Substitutions in a nanobody against an Enterobacterales antitoxin

Target, the antitoxin or possibly one domain of it: MTIMKTKYIVIIQRAWRNDSGIGIIYSSDQIGFDKRDKAIAHGFKLGEGDDFNIGVLVNDRLVSIDWMNKPVDTEPHVLREAEEQLCLI

Starting binder, a 119-residue nanobody (VHH): QVQLVESGGGLVQAGGSLRLSCTASGRTYSIEATAWFRQAPGKEREFLATVIWDSGSTYYMDSVKGRFTISRDKGKNTVYLQMDSLKPEDTAVYYCTARVGEYRGKNYWGQGTQVTVSS

A model of the two together, with the target as the first chain:
Amino acid sequence: MTIMKTKYIVIIQRAWRNDSGIGIIYSSDQIGFDKRDKAIAHGFKLGEGDDFNIGVLVNDRLVSIDWMNKPVDTEPHVLREAEEQLCLI
Amino acid sequence: QVQLVESGGGLVQAGGSLRLSCTASGRTYSIEATAWFRQAPGKEREFLATVIWDSGSTYYMDSVKGRFTISRDKGKNTVYLQMDSLKPEDTAVYYCTARVGEYRGKNYWGQGTQVTVSS
Repeated sequence: MTIMKTKYIVIIQRAWRNDSGIGIIYSSDQIGFDKRDKAIAHGFKLGEGDDFNIGVLVNDRLVSIDWMNKPVDTEPHVLREAEEQLCLI
Repeated sequence: QVQLVESGGGLVQAGGSLRLSCTASGRTYSIEATAWFRQAPGKEREFLATVIWDSGSTYYMDSVKGRFTISRDKGKNTVYLQMDSLKPEDTAVYYCTARVGEYRGKNYWGQGTQVTVSS
């Protein structure tokens, strides 16, 4: 029986734009929580009142980026880019 | 739109207590979490405590743990901050905020209420 280990991290996303293109910068202190509610509380501290998202990790891989409890990004290429920027892989 | 209105601030002597209230109005059906912040003159805004709307779970910063209690009344769309054992360094403008929305929500902020603790 495989046990799935779910953790929640705070992710802050910022858009960038210049003459070369556009994109998203992902940042996180990567502190993982076993409960979504704890991650939300941490998001208030980390973001100092700015908007934040919740990254959902399953077995150390990012499976979604959520607003509150609803996924807003689940596309594999988006999640992989976020993982690379956050040095999760 | 959600509007947040804080009340209950005032002047109190050190060691005293105050209870702040923050009432949400407007499109409040999607509140997920509420929090209190404070800002003293010349300082950055400081997170104090949060309550998760549905579960009622609370989280506190160490600077206020044991002295402040956050709570909410879902029926009144109101969040409270009970502040006990107040110190002059608690003097600040206190703000409530709420995370609202089902898909891509927004943090809404109150106007703030002044708390002044004299020695």

The target site comprised a helical face (D37, K38, I40, A41, F44, K45), an acidic loop (E48, G49, D50, D51) and a strand-and-loop patch from W67 to K70. The nanobody covered the helix with its framework and CDR2, helped by CDR1, while CDR3 reached the acidic loop and W67. Numbering is sequential along each chain, not an antibody scheme, and all substitutions are in the binder. Every structure here was computed, and every verdict on binding came from a prediction about the interface, not a measurement.

The first design, I52L + G105D + N107Y, had much weaker predicted binding than the start. Binder I52 had rested on target D37 and I40, and N107 had hydrogen-bonded to the backbone of the acidic loop. The variant could not be placed reliably, so its contacts are unknown, but an aspartate near target D51 may have been repelled.

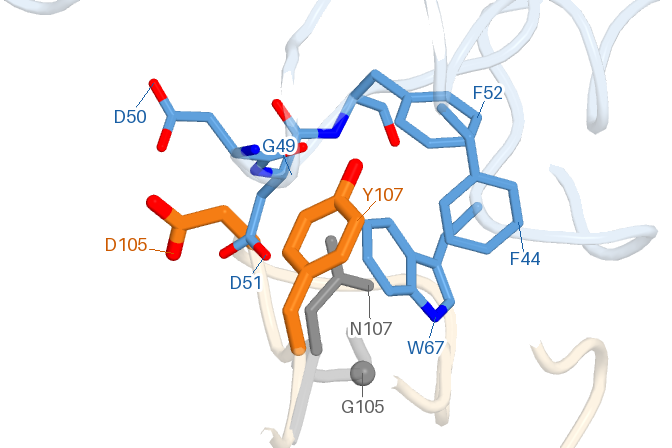
N107Y and G105D laid onto the earlier pose near target D50, D51 and W67, with old side chains gray, new ones orange and target residues blue. Only one of the repeated predictions is pictured each time, with dashes for its possible hydrogen bonds; the text follows the consensus of the predictions, so the two can differ.

R99L + G105P also fell far short of the start in silico. Binder R99 had lain against target F44, F52, W67 and M68 and hydrogen-bonded to the F52 backbone. A leucine side chain cannot make that bond, and proline restricts a backbone that glycine leaves flexible. No dependable pose emerged to show whether either mattered.

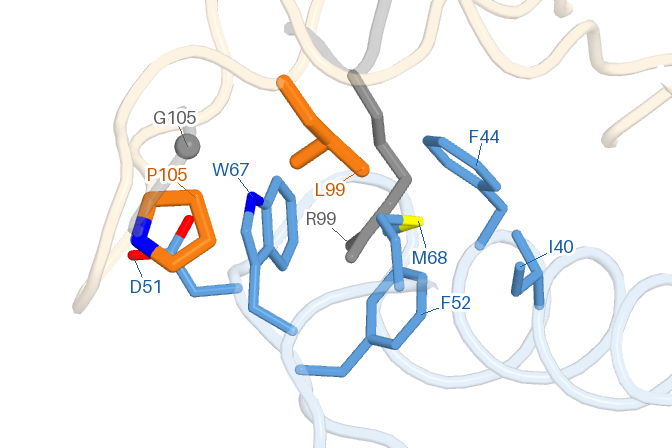
R99L and G105P near target F44, D51, F52, W67 and M68.

For S57H + R99V, the predicted effect was strongly negative. Binder S57 in CDR2 had only grazed target D37, so the more obvious loss was the long reach of R99 among the target's aromatic residues. That is a guess, since the docking was uncertain.

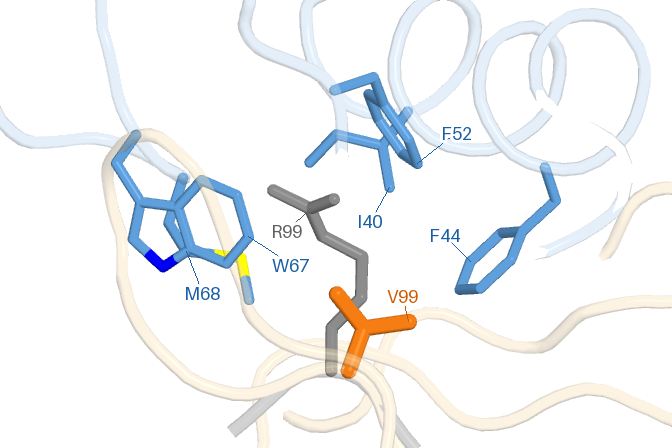
R99V laid onto the earlier pose near target F44, F52, W67 and M68.

G101R + N107S underperformed the start in silico. Binder G101 in CDR3 had just brushed target W67, and arginine added bulk and charge there, while serine may have been too short to reproduce the hydrogen bonds of N107. The model settled on no clear arrangement.

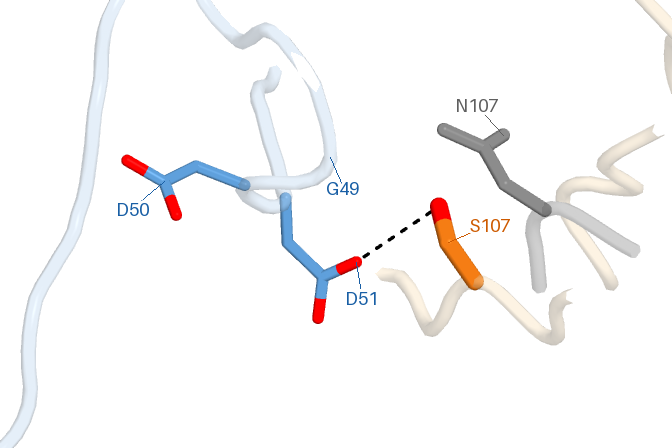
N107S beside target G49, D50 and D51.

Predicted binding was weaker with Y59H + G105S. Binder Y59 in CDR2 had spread its ring over target D37, K38 and A41, and histidine offers less surface for that job. Without a trustworthy pose, its share of the loss could not be separated from the serine's.

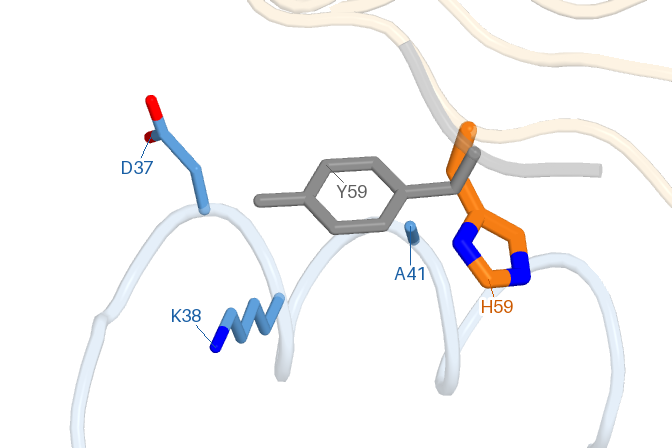
Y59H beside target D37, K38 and A41.

G105A + N107L had a large negative predicted effect. It put a methyl group at the binder glycine near target D51 and W67 and removed the amide that had bonded to the acidic loop. No reliable complex was obtained, leaving the cause open.

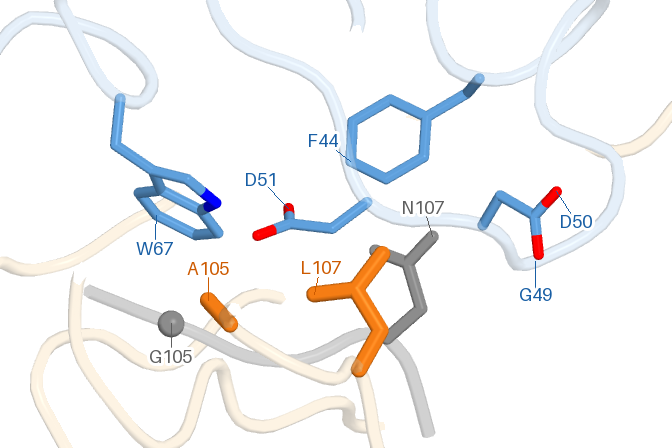
N107L and G105A near target G49, D50, D51 and W67.

With A33L + S57E, predicted binding dropped sharply. Binder A33 in CDR1 had sat against target F44, where leucine may not have fitted, and the glutamate brought a negative charge close to target D37. Both explanations are inferences, as the variant had no convincing pose.

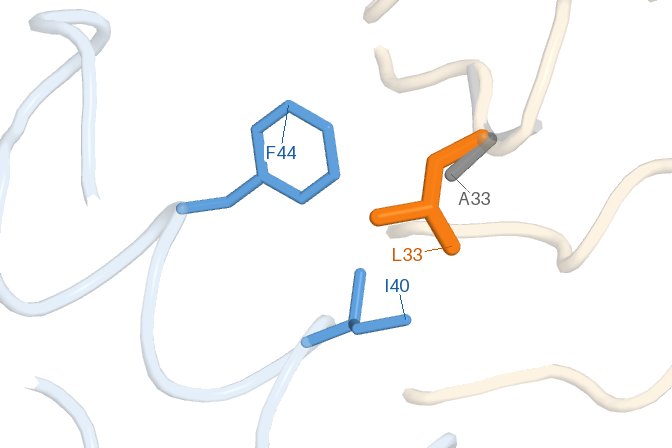
A33L laid onto the earlier pose beside target I40 and F44.

E102D + Y103K outperformed the start in silico and became the best design so far. In CDR3, E102 had skimmed target W67 and K70, whereas D102 skimmed only W67. Binder Y103 had leaned on target V72, but K103 found no stable partner. Elsewhere, binder E32 gained packing on target I40 and R99 lost it on M68. These contacts do not readily explain the gain. Both substitutions were carried forward.

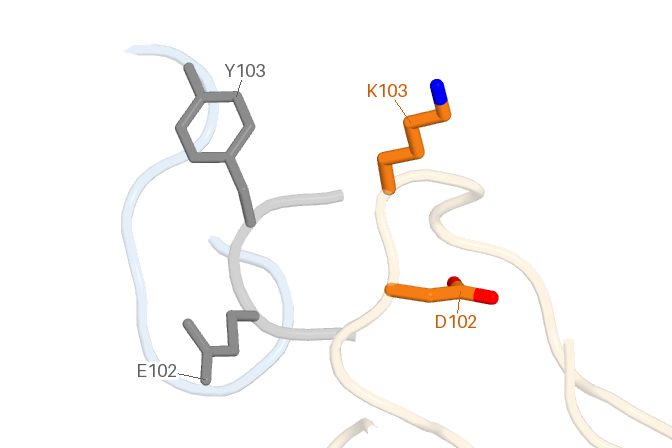
E102D and Y103K with the old binder laid onto the new pose, and no target residue close enough to draw.

Adding S30G + I31V + Y59W made predicted binding much weaker than in the best design so far. The two CDR1 residues had made only glancing contact with target M68, while Y59 had been seated on target K38 and A41. Tryptophan may have been too large for that seat, though the binder's placement was too uncertain to tell.

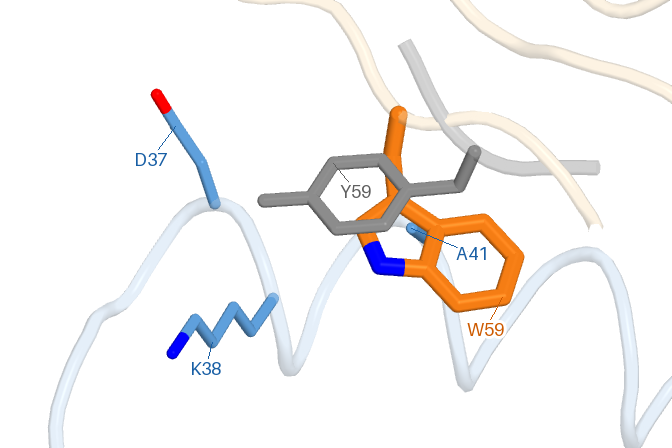
Y59W beside target D37, K38 and A41.

R99P + G101V underperformed by a wide margin in silico. Binder P99 packed against target F44, W67 and M68, giving up the arginine's packing and hydrogen bond at F52. V101 packed on target W67 and K70, more contact than glycine had made, while binder E32 came away from I40. The lost contacts may have outweighed the new ones in this setting, but neither substitution was tested alone.

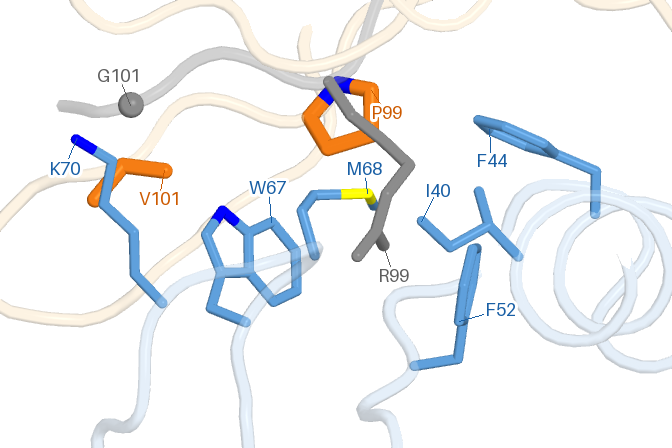
R99P and G101V near target F44, F52, W67, M68 and K70.

The predicted effect of I52R + R99V was heavily negative. The nanobody docked differently: binder position 52 left target D37 and I40, and its arginine formed a salt bridge with D51 and lay against W67. V99 kept only target F44 from the old R99 contacts. An attractive new salt bridge can thus come with a poorer predicted interface overall.

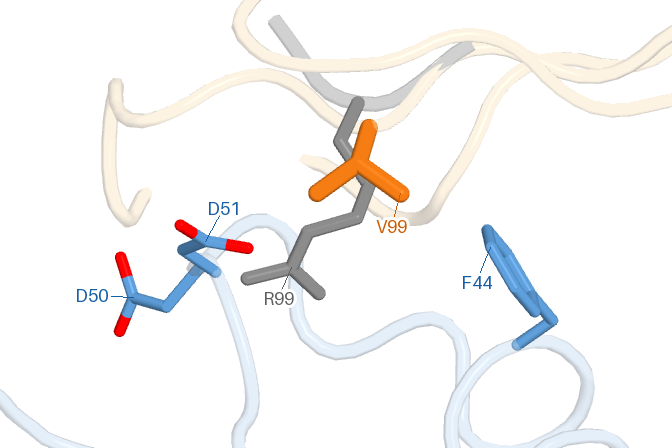
R99V with the old binder laid onto the new pose, near target F44, D50 and D51.

S30W + I52D + N107I likewise gave far weaker predicted binding, with no credible pose. Aspartate replaced a hydrophobic binder residue that had touched target D37 and I40, plausibly setting like charges against each other. The design also added a large ring near target M68 and removed the N107 side-chain bond to the G49 backbone.

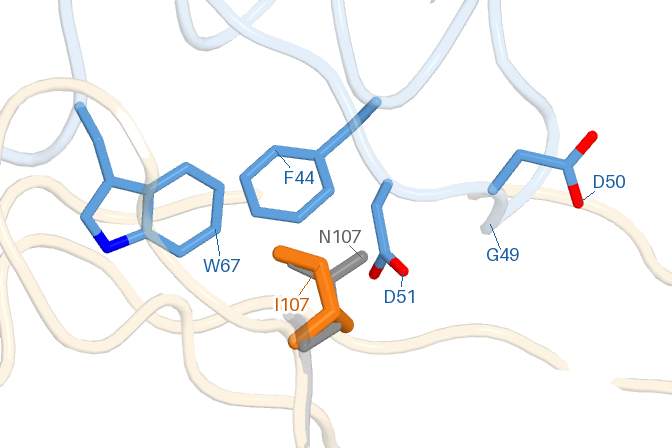
N107I laid onto the earlier pose near target G49, D50, D51 and W67.

G105P + N107Y came out well behind the best design so far in silico. Binder N107 had been bonded to target G49 and D51, with G105 lightly touching D51 and W67. A rigid proline and a bulky ring so close together may have distorted this end of CDR3, but there was no firm structure to check.

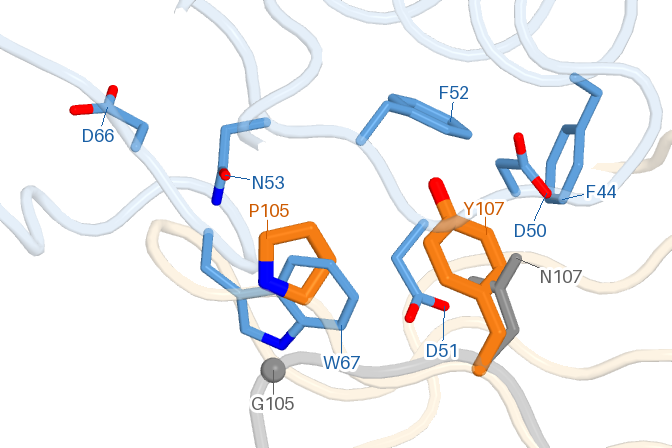
N107Y and G105P laid onto the earlier pose near target D50, D51, F52 and W67.

E32Y + G101V + N107L strengthened predicted binding and became the best design so far. Binder E32 had packed on target I40 and M68 and hydrogen-bonded to the M68 backbone. Y32 instead hydrogen-bonded to D37 and packed on D37, I40, M68 and N69, spanning the helix and the neighbouring loop. A neutral ring with a hydroxyl probably suits this partly greasy, partly acidic spot better than a carboxylate. V101 packed on target K70, and L107 traded the asparagine's hydrogen bonds for packing on D50 and D51.

Elsewhere in the binder, R99 gained a bond to the target G49 backbone and packing on M68, while I52 lost target I40, S55 lost its bond to D37, and T97 lost F44. G101V and N107L had each appeared in a losing design, which makes Y32 a tempting explanation, but it was not isolated. All three were kept.

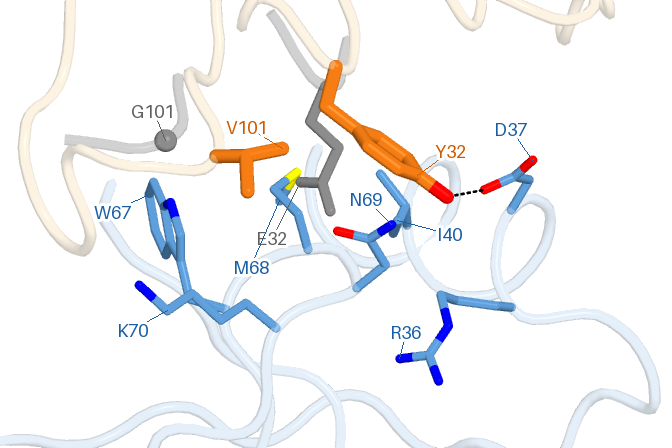
E32Y and G101V near target D37, I40, M68, N69 and K70.

On that background, K103Y + G105S + K106R had a strongly negative predicted effect. All three CDR3 positions had been at the fringe of target W67, with G105 also near D51. The variant lacked a reliable pose, and such faint old contacts do not account for the loss.

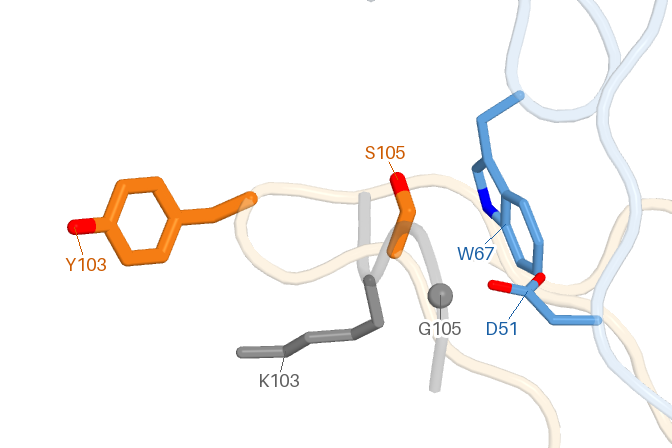
G105S and K103Y laid onto the earlier pose near target D51 and W67.

K103Y + G105S also left predicted binding much weaker, so the loss did not require K106R. Neither new residue held a lasting contact with the target. Binder R99 gained a salt bridge to target D51 but lost its bond to G49, and Y59 slipped off D37. The substitutions may have acted indirectly, through the shape of CDR3.

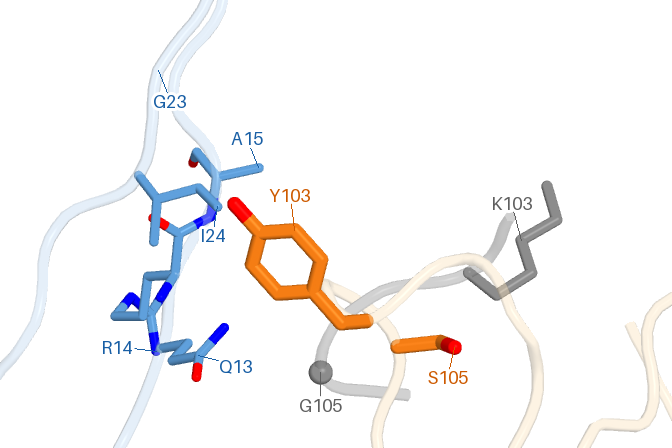
K103Y and G105S with the old binder laid onto the new pose, near target Q13, R14, A15, G23 and I24.

Y59R + G105S badly underperformed in silico and gave no dependable pose. Binder Y59 had covered target D37, K38 and A41. Arginine could in principle pair with D37, but it would also put a positive charge beside K38 and give up the flat ring, which may have been the greater cost.

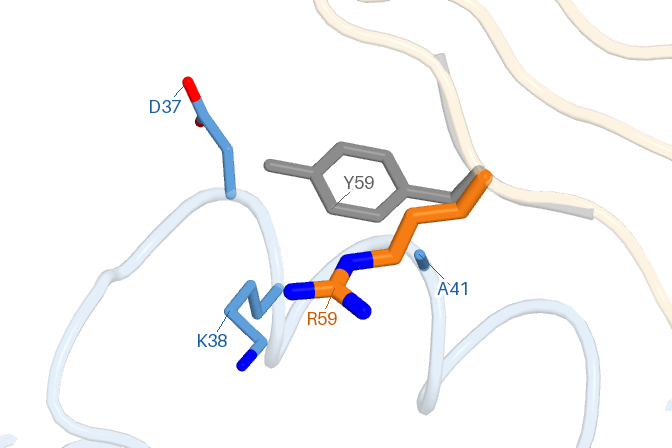
Y59R laid onto the earlier pose beside target D37, K38 and A41.

For R99P + G105S, the predicted effect was positive, and it became the best design so far with both substitutions retained. Binder P99 preserved the arginine's packing on target F44, W67 and M68 without its bond to G49. S105 packed on W67, which glycine had only brushed. Binder A33 lost target F44, and L107 lost D51. Proline may have held CDR3 in a shape that let serine settle against W67. Each substitution had lost in other combinations, so any benefit apparently depended on the surrounding residues.

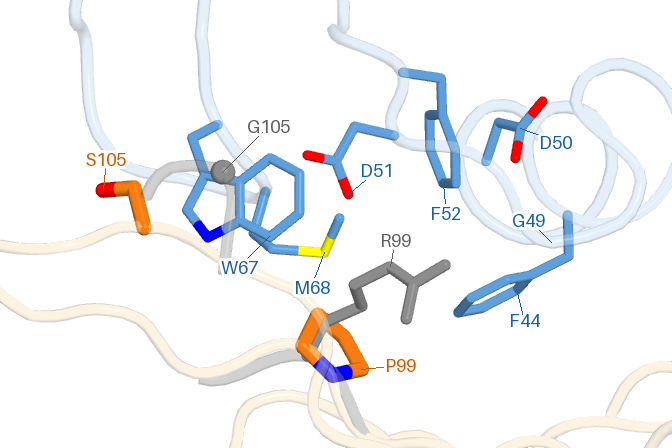
R99P and G105S near target F44, G49, D51, W67 and M68.

T50V + V101I left predicted binding essentially unchanged and was not kept. Binder V50 in CDR2 sat on target A41 and F44 as threonine had, and I101 met M68 and K70 as valine had. Binder K106 gained packing on target D51, and L107 gained packing on F44 and a backbone bond to D51, without a net benefit. Both positions seemed to tolerate a similar branched side chain.

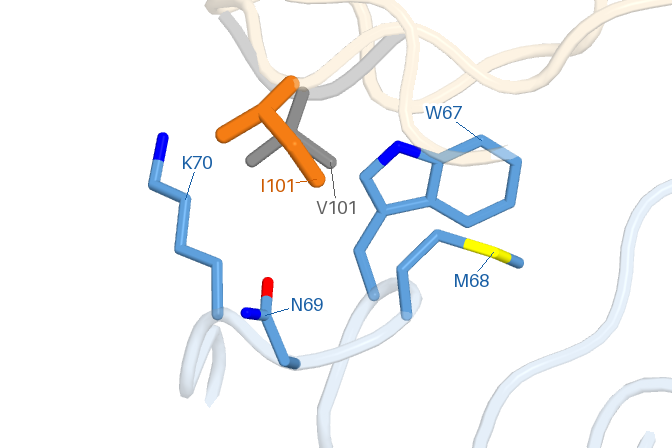
V101I beside target W67, M68, N69 and K70.

The best design overall carried E32Y + R99P + G101V + E102D + Y103K + G105S + N107L. It far outperformed the start in silico, and its interface was modelled with confidence.

Final sequence: QVQLVESGGGLVQAGGSLRLSCTASGRTYSIYATAWFRQAPGKEREFLATVIWDSGSTYYMDSVKGRFTISRDKGKNTVYLQMDSLKPEDTAVYYCTAPVVDKRSKLYWGQGTQVTVSS

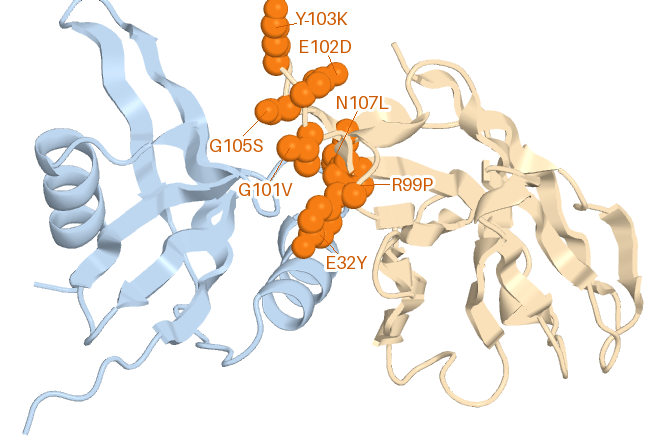
The whole final complex, with the target pale blue, the binder pale orange and side chains that differ from the start as orange spheres.

The predictions favor a binder that encloses target F44 with hydrophobic and small side chains, here A35, F37, F47, T50 and P99, with valine also accepted at 50. Along the rest of the helix, they favor binder Y32 bridging target D37 and I40 to M68 and N69, I52 against D37, Y59 across D37, K38 and A41, and M61 on K45. At the acidic loop, the unchanged framework did the work: binder R45 bonded to the target E48 backbone and formed a salt bridge with D50, while F37 and W109 covered G49.

Around target W67, M68 and K70, the predictions favor a CDR3 with compact, mostly nonpolar side chains. Binder P99, S105 and L107 packed on W67, valine or isoleucine at 101 met M68 and K70, and the backbones of V100 and D102 hydrogen-bonded to W67 and K70 respectively. K103 belonged to the favored combination despite having no steady contact.

They disfavor designs that replaced binder I52 or Y59, put acidic residues near target D37 or D51, enlarged A33, or used leucine or valine at 99, proline at 105 or tyrosine at 107. Those changes always came with others, so these are cautions about combinations. R99P, G101V, G105S and N107L each appeared in both losing and winning designs, so CDR3 substitutions against this target are best judged together with their neighbours.